# Fitting a minibinder to a Halomonas ankyrin repeat protein

Let's begin with a tryptophan. It sits in a helix of our target, an ankyrin repeat domain-containing protein from Halomonas, and our 77-residue minibinder gathers side chains around its broad ring. Every structure and every verdict on binding here comes from computation, with no experiment behind it.

Here is the target: MVSDIYTEGQWPQEYTHGKWSQWPDDLSLKDHLHAVYSDIYEKVKAVTSTDDFSSTIEYKLLGREFLQAVKRGTPATVAAYLDAGMPVNFQDPRTFQTALHVAAACRARAAIRVLVKHPDCNFIIRDRYGRLPSELAYEFGADPALARYLANKEFKYASTHGCVLKYRETLSKKFID

And here is the starting binder: SLEKLFKSIVYSLYKGAAENAELVKEFQKAADYLEEEYEKIKGKGEEALKKLVEEAKRRARKLFDKAKEIKKEKEDD

Predicted structure:
Amino acid sequence: MVSDIYTEGQWPQEYTHGKWSQWPDDLSLKDHLHAVYSDIYEKVKAVTSTDDFSSTIEYKLLGREFLQAVKRGTPATVAAYLDAGMPVNFQDPRTFQTALHVAAACRARAAIRVLVKHPDCNFIIRDRYGRLPSELAYEFGADPALARYLANKEFKYASTHGCVLKYRETLSKKFID
Amino acid sequence: SLEKLFKSIVYSLYKGAAENAELVKEFQKAADYLEEEYEKIKGKGEEALKKLVEEAKRRARKLFDKAKEIKKEKEDD
């Protein structure tokens, strides 16, 4: 209460809750976000509840919707997809791009911050042309700082997982030089 | 029920105000607006409430996206 710098102690209850004075006392923010994003939660759970969902057309369509949320830079919506159980490493069936590739190419920094905090985020997946997310940030995002940030994440991920990481020669020279 | 869902969304906006210092008035204004619209359509059928629920979701998602962008800028930049 005292630490709430936007009120001089606490929110006025009538103003904060409007006309409905009997709000549930113990609802978490997550419970409320389920209401706001209920269609996303229902769809993701319906599509991913089957044992072999990864080969279904429904999953591929869901994955494209997820990538569009990433492309639009809608980070709370992206977080809702992930919280609902959307696989963070979904690859578009045409491009093999993940959300991290798409966000890097589009300079969607807020979405990237959501994605990189996901414990299963795989930084070293390559798209159909063998590109890493950092390479797309450099080439298409025109954002060298983001590219360096992602390259550092890729290197750390590869080292942690015992993988040898080879960058495309042109990009490697630019990072070194 | 749609009414319970709608009220949960409005409550999430008031919680959003409490948790997002830079957007307090935007969250409160959206919640107040939606409560006012609910009172206008109260008792006018489920279709009117369904449309209002979709409007509520749209407004809430926009504000939560904005809030998450601001939080990430402060934490990482």

That tryptophan is target W20, met by binder helices 1 and 2. Helix 1 also lies against target H32, A35 and V36, while helix 3 runs from target V36 past P75 to R113. Each round makes substitutions in the current lead, our best binder so far, and is judged against it.

## Along the target helix from H32 to D39

Round 1 tries Q28L/K57Q, and predicted binding is reduced. In the starting binder, Q28 on helix 2 rests against target Y15, and K57 on helix 3 hydrogen-bonds to target S38. The variant cannot be placed reliably, so we cannot tell which contact matters. We keep the starting design.

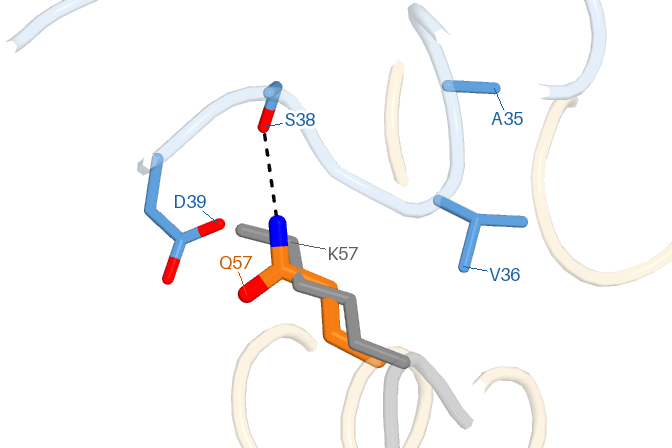
Here is K57Q, with the old side chain gray, the new one orange, and target A35, V36, S38 and D39 blue. These views use one predicted model apiece and draw its polar contacts as dashes; the text goes by what most predictions agree on, which may be fewer bonds.

Round 2, L5Y/Y11M on helix 1, is also predicted to be harmful. Binder L5 ordinarily touches target A35, and binder Y11 meets target W23 and L27. Adding a ring at one position and removing one at the other may spoil the fit, but without a trustworthy pose that remains a guess.

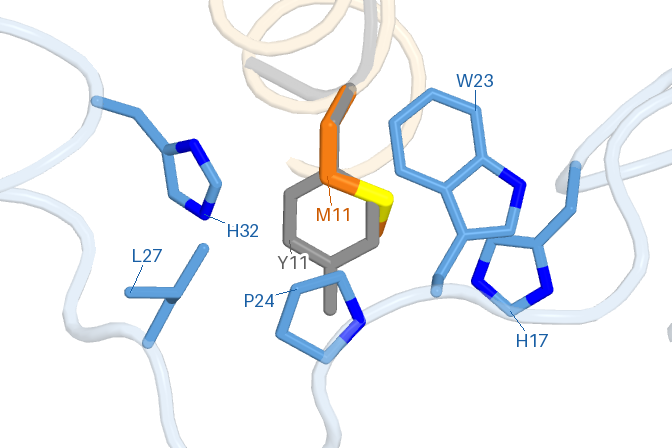
Y11M is laid onto the earlier design's pose, beside target W23, L27 and H32.

Round 3 brings S8L/K72L, and predicted binding is greatly improved. On helix 1, leucine 8 settles against target A35, which serine only grazed. On helix 3, leucine 72 keeps the contact with target R113 and adds A110. Removing a positive charge beside an arginine plausibly helps, although the binder also shifts and neither substitution is tested alone. This becomes the current lead.

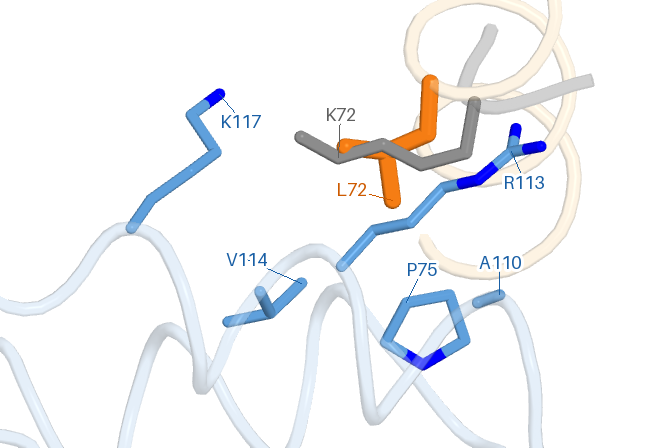
K72L appears with target P75, A110, R113 and K117.

## Helix 3, from target P75 to D39

With L8M/D65H in round 4, the binder is predicted to bind far more weakly. In the lead, L8 touches target A35, while binder D65 sits against target T74 and P75 and hydrogen-bonds to the backbone of A76 and T77, and to T77's side chain. A small carboxylate suits such a cluster of donors, and histidine probably does not, though the variant gives no dependable pose.

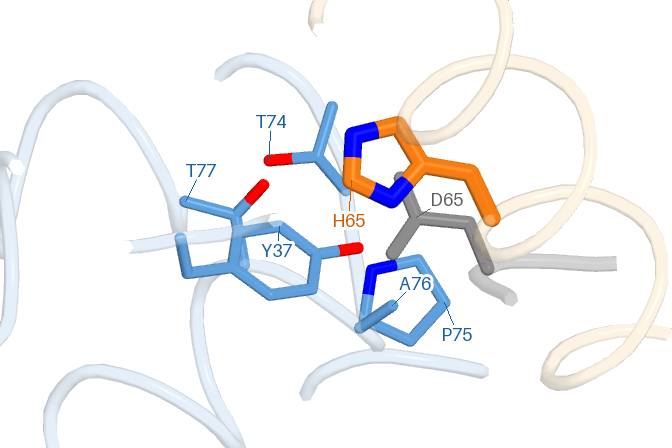
D65H is shown among target T74, P75, A76 and T77.

Round 5 combines L8S/K68L/E69A, and predicted binding is improved. The restored serine 8 trades target A35 for hydrogen bonds to target H32. Leucine 68 covers target P75 and A76 as lysine did, a nonpolar patch that may prefer an uncharged partner. Position 69 only skims target P75 and A110, before and after. We cannot divide the credit, and all three go forward.

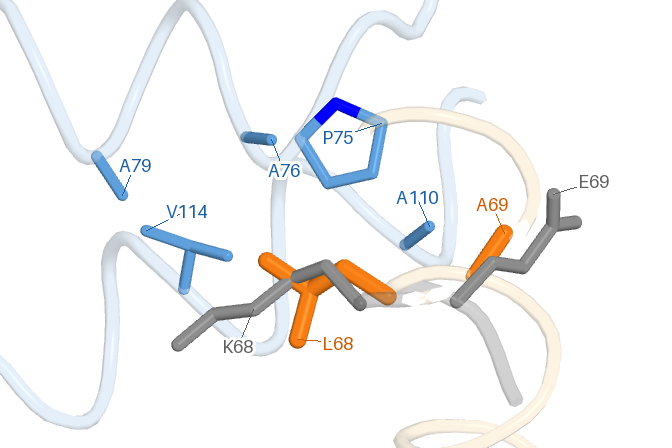
K68L/E69A is drawn with target P75, A76, A110 and V114.

In round 6, S12E/F64L reduces predicted binding. Glutamate 12 stays on target H32 and adds V36, bringing a charge near a nonpolar side chain. On helix 3, position 64 leaves target L33 for V36 and Y37, and elsewhere binder Q28 loses target Y15. Either the charge or the missing ring could be responsible.

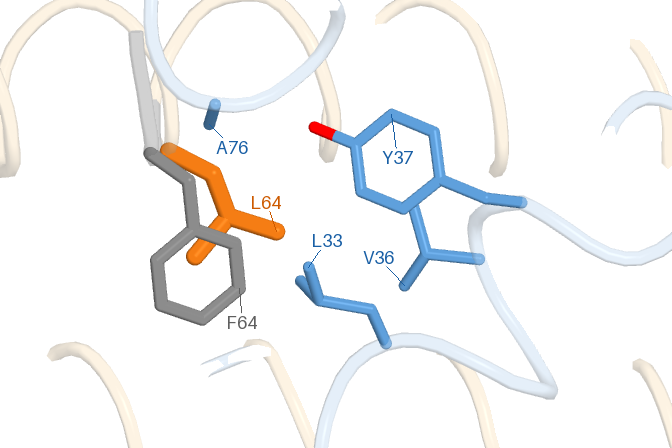
F64L sits beside target L33, V36 and Y37.

Round 7, R61Y/K71A on helix 3, is predicted to be very harmful. Binder R61 forms a salt bridge with target D39 and a hydrogen bond to the backbone of target V36. Tyrosine lies against V36 and Y37 but supplies neither bond. Position 71 has no lasting contact either way, so losing the arginine is the likelier cause, even though binder K57 takes over a bridge to D39.

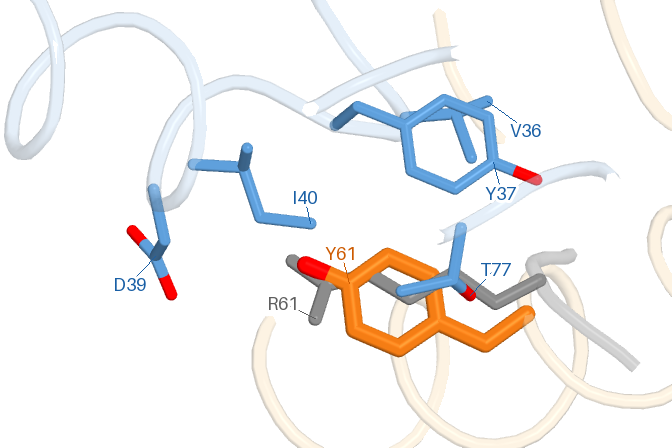
R61Y is pictured with target V36, Y37 and D39.

## Helix 1 and its surroundings

Round 8 tests Y14M/N20M, and the variant is predicted to bind more weakly. Binder Y14 lies on target H17 and G18, whereas methionine meets target Y15 and W20 in a shifted pose. Binder loop position 20 loses its faint touch on target Y6. Perhaps a flexible chain positions helix 1 less well than a ring.

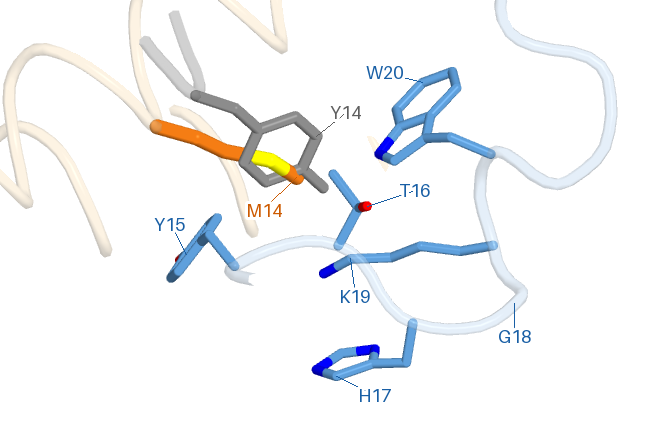
Y14M appears alongside target Y15, H17, G18 and W20.

For round 9 we have K4R/A18K, which is predicted to be helpful. Neither new side chain holds on to the target, and position 18 even gives up target P12. Elsewhere, binder K15 gains target D25 and a hydrogen bond to the backbone of target L27, while binder E19 reaches target L29. The benefit may be indirect, since the substituted residues' own contacts don't explain it. Both join the current lead.

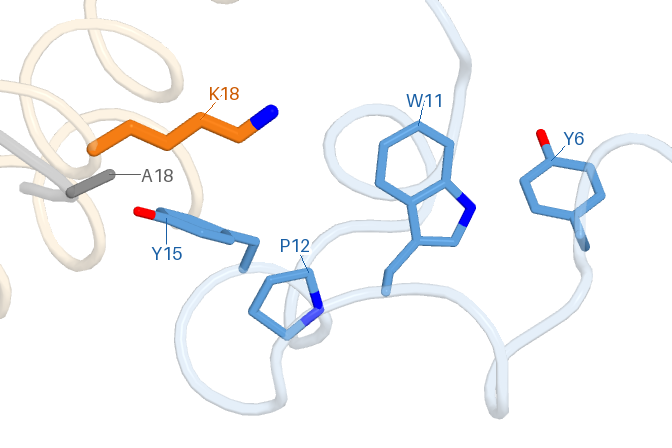
A18K is shown with target Y6, W11, P12 and Y15.

Round 10, K7R/D32R, leaves predicted binding essentially unchanged. Arginine 7 lies on target W20 as lysine did, and also reaches W23; either long side chain can rest along a ring. On helix 2, position 32 loses a marginal contact with target G18. The pair is predicted to be harmless, but we don't carry it forward.

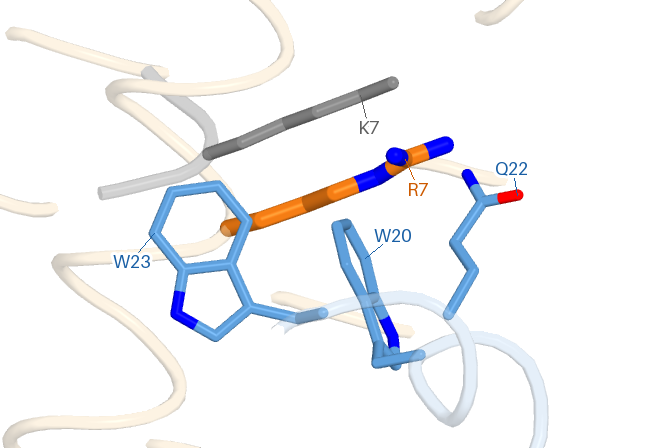
K7R is drawn beside target W20, Q22 and W23.

## The charges at target D39 and R113

Round 11 reverses two charges with R61E/D76K, and predicted binding is reduced. Glutamate 61 still touches target Y37 but loses the salt bridge to D39 and the backbone bond to V36. Lysine 76, in the binder's tail, loses the bridge to target R113. Each now matches its former partner's charge, which probably explains the setback.

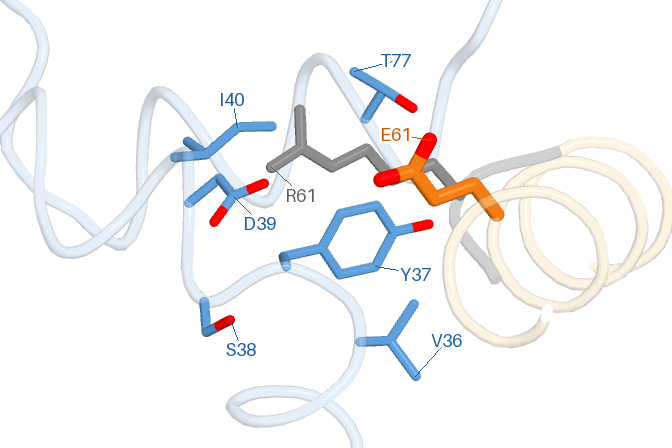
R61E appears among target V36, Y37, S38 and D39.

## Around target W20 and across to helix 3

Round 12 makes Y38F/A60S, and predicted binding falls sharply. Position 38 on helix 2 still meets target W20, and position 60 on helix 3 still meets target V36. Yet the pose moves: binder S8 loses its backbone hydrogen bond with target H32, and binder Y11 and Y14 lose target W20 and S21, respectively. We have only removed one hydroxyl and added another, and the contacts don't reveal which is to blame.

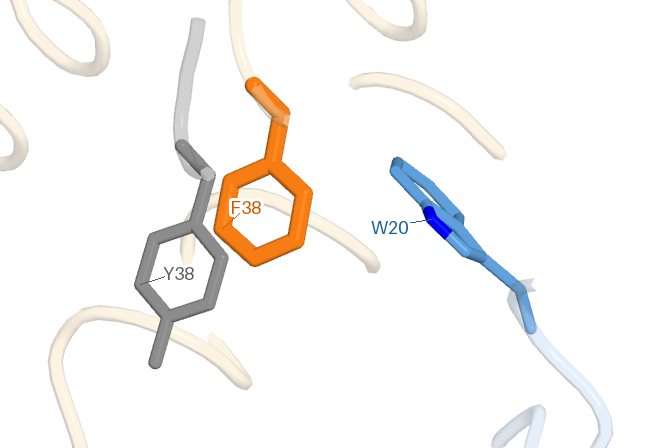
Y38F is shown next to target W20.

In round 13, K7R/Q28F/D65S is predicted to bind much more weakly. As the binder shifts, position 7 moves from target W20 to W23, and phenylalanine 28 finds target W11 and Y15, where glutamine had no stable partner. Serine 65 keeps the backbone bond to target A76 but loses those to T77. Recall that K7R was tolerated in round 10, while round 4 also replaced D65. That points toward the aspartate, without isolating it.

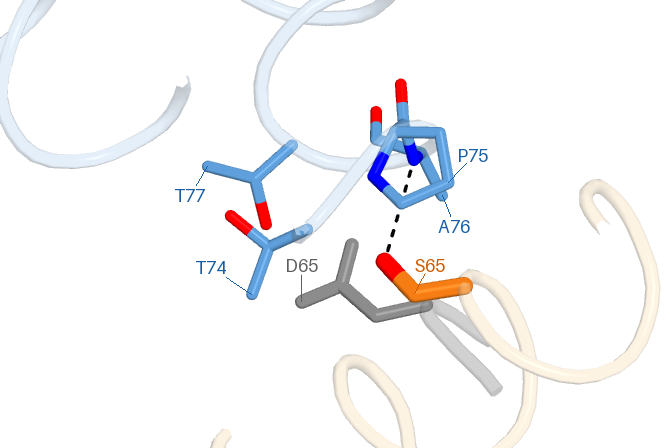
D65S is pictured with target T74, P75, A76 and T77.

Round 14 introduces Y14H/E35L/L68Y, and predicted binding is reduced. Histidine 14 keeps target W20 but loses S21. On helix 2, leucine 35 touches target W11, Y15 and W20, but cannot make glutamate's hydrogen bonds to W20. Tyrosine 68 adds target V114 to P75 and A76. The extra packing apparently fails to repay what is lost.

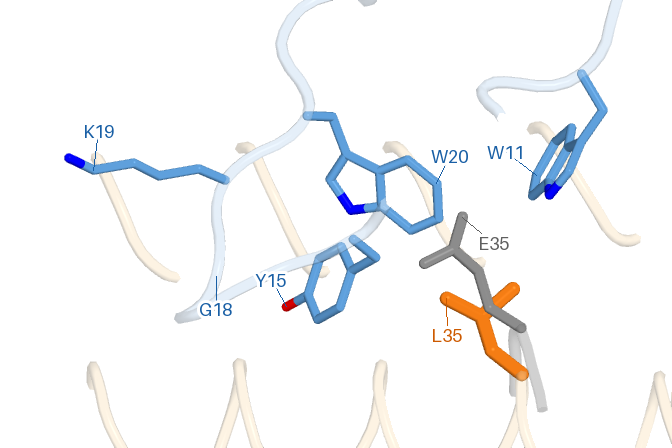
E35L sits among target W11, Y15, G18 and W20.

With Y11W/Y14E/L72S in round 15, predicted binding is greatly reduced. Tryptophan 11 retains target H32 but swaps W20 for W23. Glutamate 14 merely brushes target G18 and W20, where tyrosine lay against W20 and S21. Serine 72 keeps target A110 but lets go of R113. Packing suffers at both ends of the interface, so the damage may be shared.

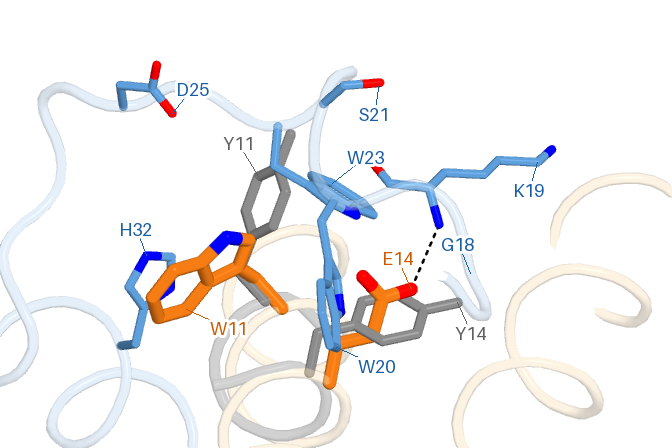
Y11W/Y14E is drawn with target G18, W20, S21, W23 and H32.

## The leucines at target L29 and L33

Round 16, E39H/F64R, is predicted to be harmful. Position 39 on helix 2 goes from no stable contact to a glancing one with target Y15. Binder F64 spans target L29 and L33, while arginine keeps only L33, and the contacts that binder K15 and E19 gained in round 9 disappear. Together with round 6, this suggests that the greasy patch prefers an aromatic ring.

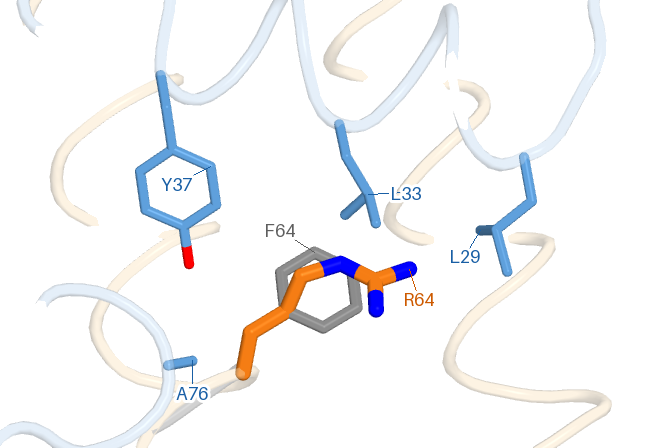
F64R is shown near target L29, L33 and Y37, with the old binder laid onto the new pose.

## What this target wants

Our best design is therefore the lead from round 9. It carries K4R/A18K/K68L/E69A/K72L, has a confidently modelled interface, and is predicted to bind far more tightly than the start.

Here is its sequence: SLERLFKSIVYSLYKGAKENAELVKEFQKAADYLEEEYEKIKGKGEEALKKLVEEAKRRARKLFDKALAIKLEKEDD

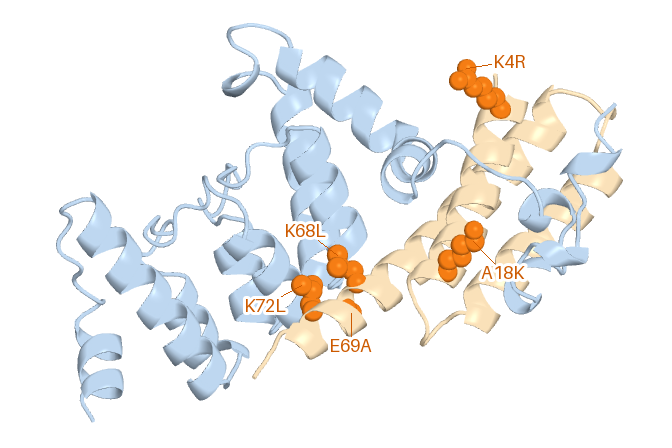
The whole final complex shows the target in pale blue, the binder in pale orange, and side chains that differ from the start as orange spheres.

Because substitutions always came in groups, the lessons are inferences. Around target W20, the predictions favor tyrosines at binder positions 11, 14 and 38, and a hydrogen-bonding glutamate at 35. Binder S8 offers target H32 a small polar partner, and binder K15 pairs with target D25.

Along helix 3, they favor alanine 60 against target V36, arginine 61 for target D39, phenylalanine 64 on target L29 and L33, and aspartate 65 for target A76 and T77. Leucines at 68 and 72 suit the surface around target P75 and A110, and acidic residues at binder 75 and 76 answer target K117 and R113.

The predictions argue against reversing paired charges, replacing the contacting aromatic rings, and trading hydrogen bonds for bulk. Be wary, too, of seemingly gentle substitutions beside target W20 and V36, where a variant can keep its local contacts and still be predicted to bind far more weakly.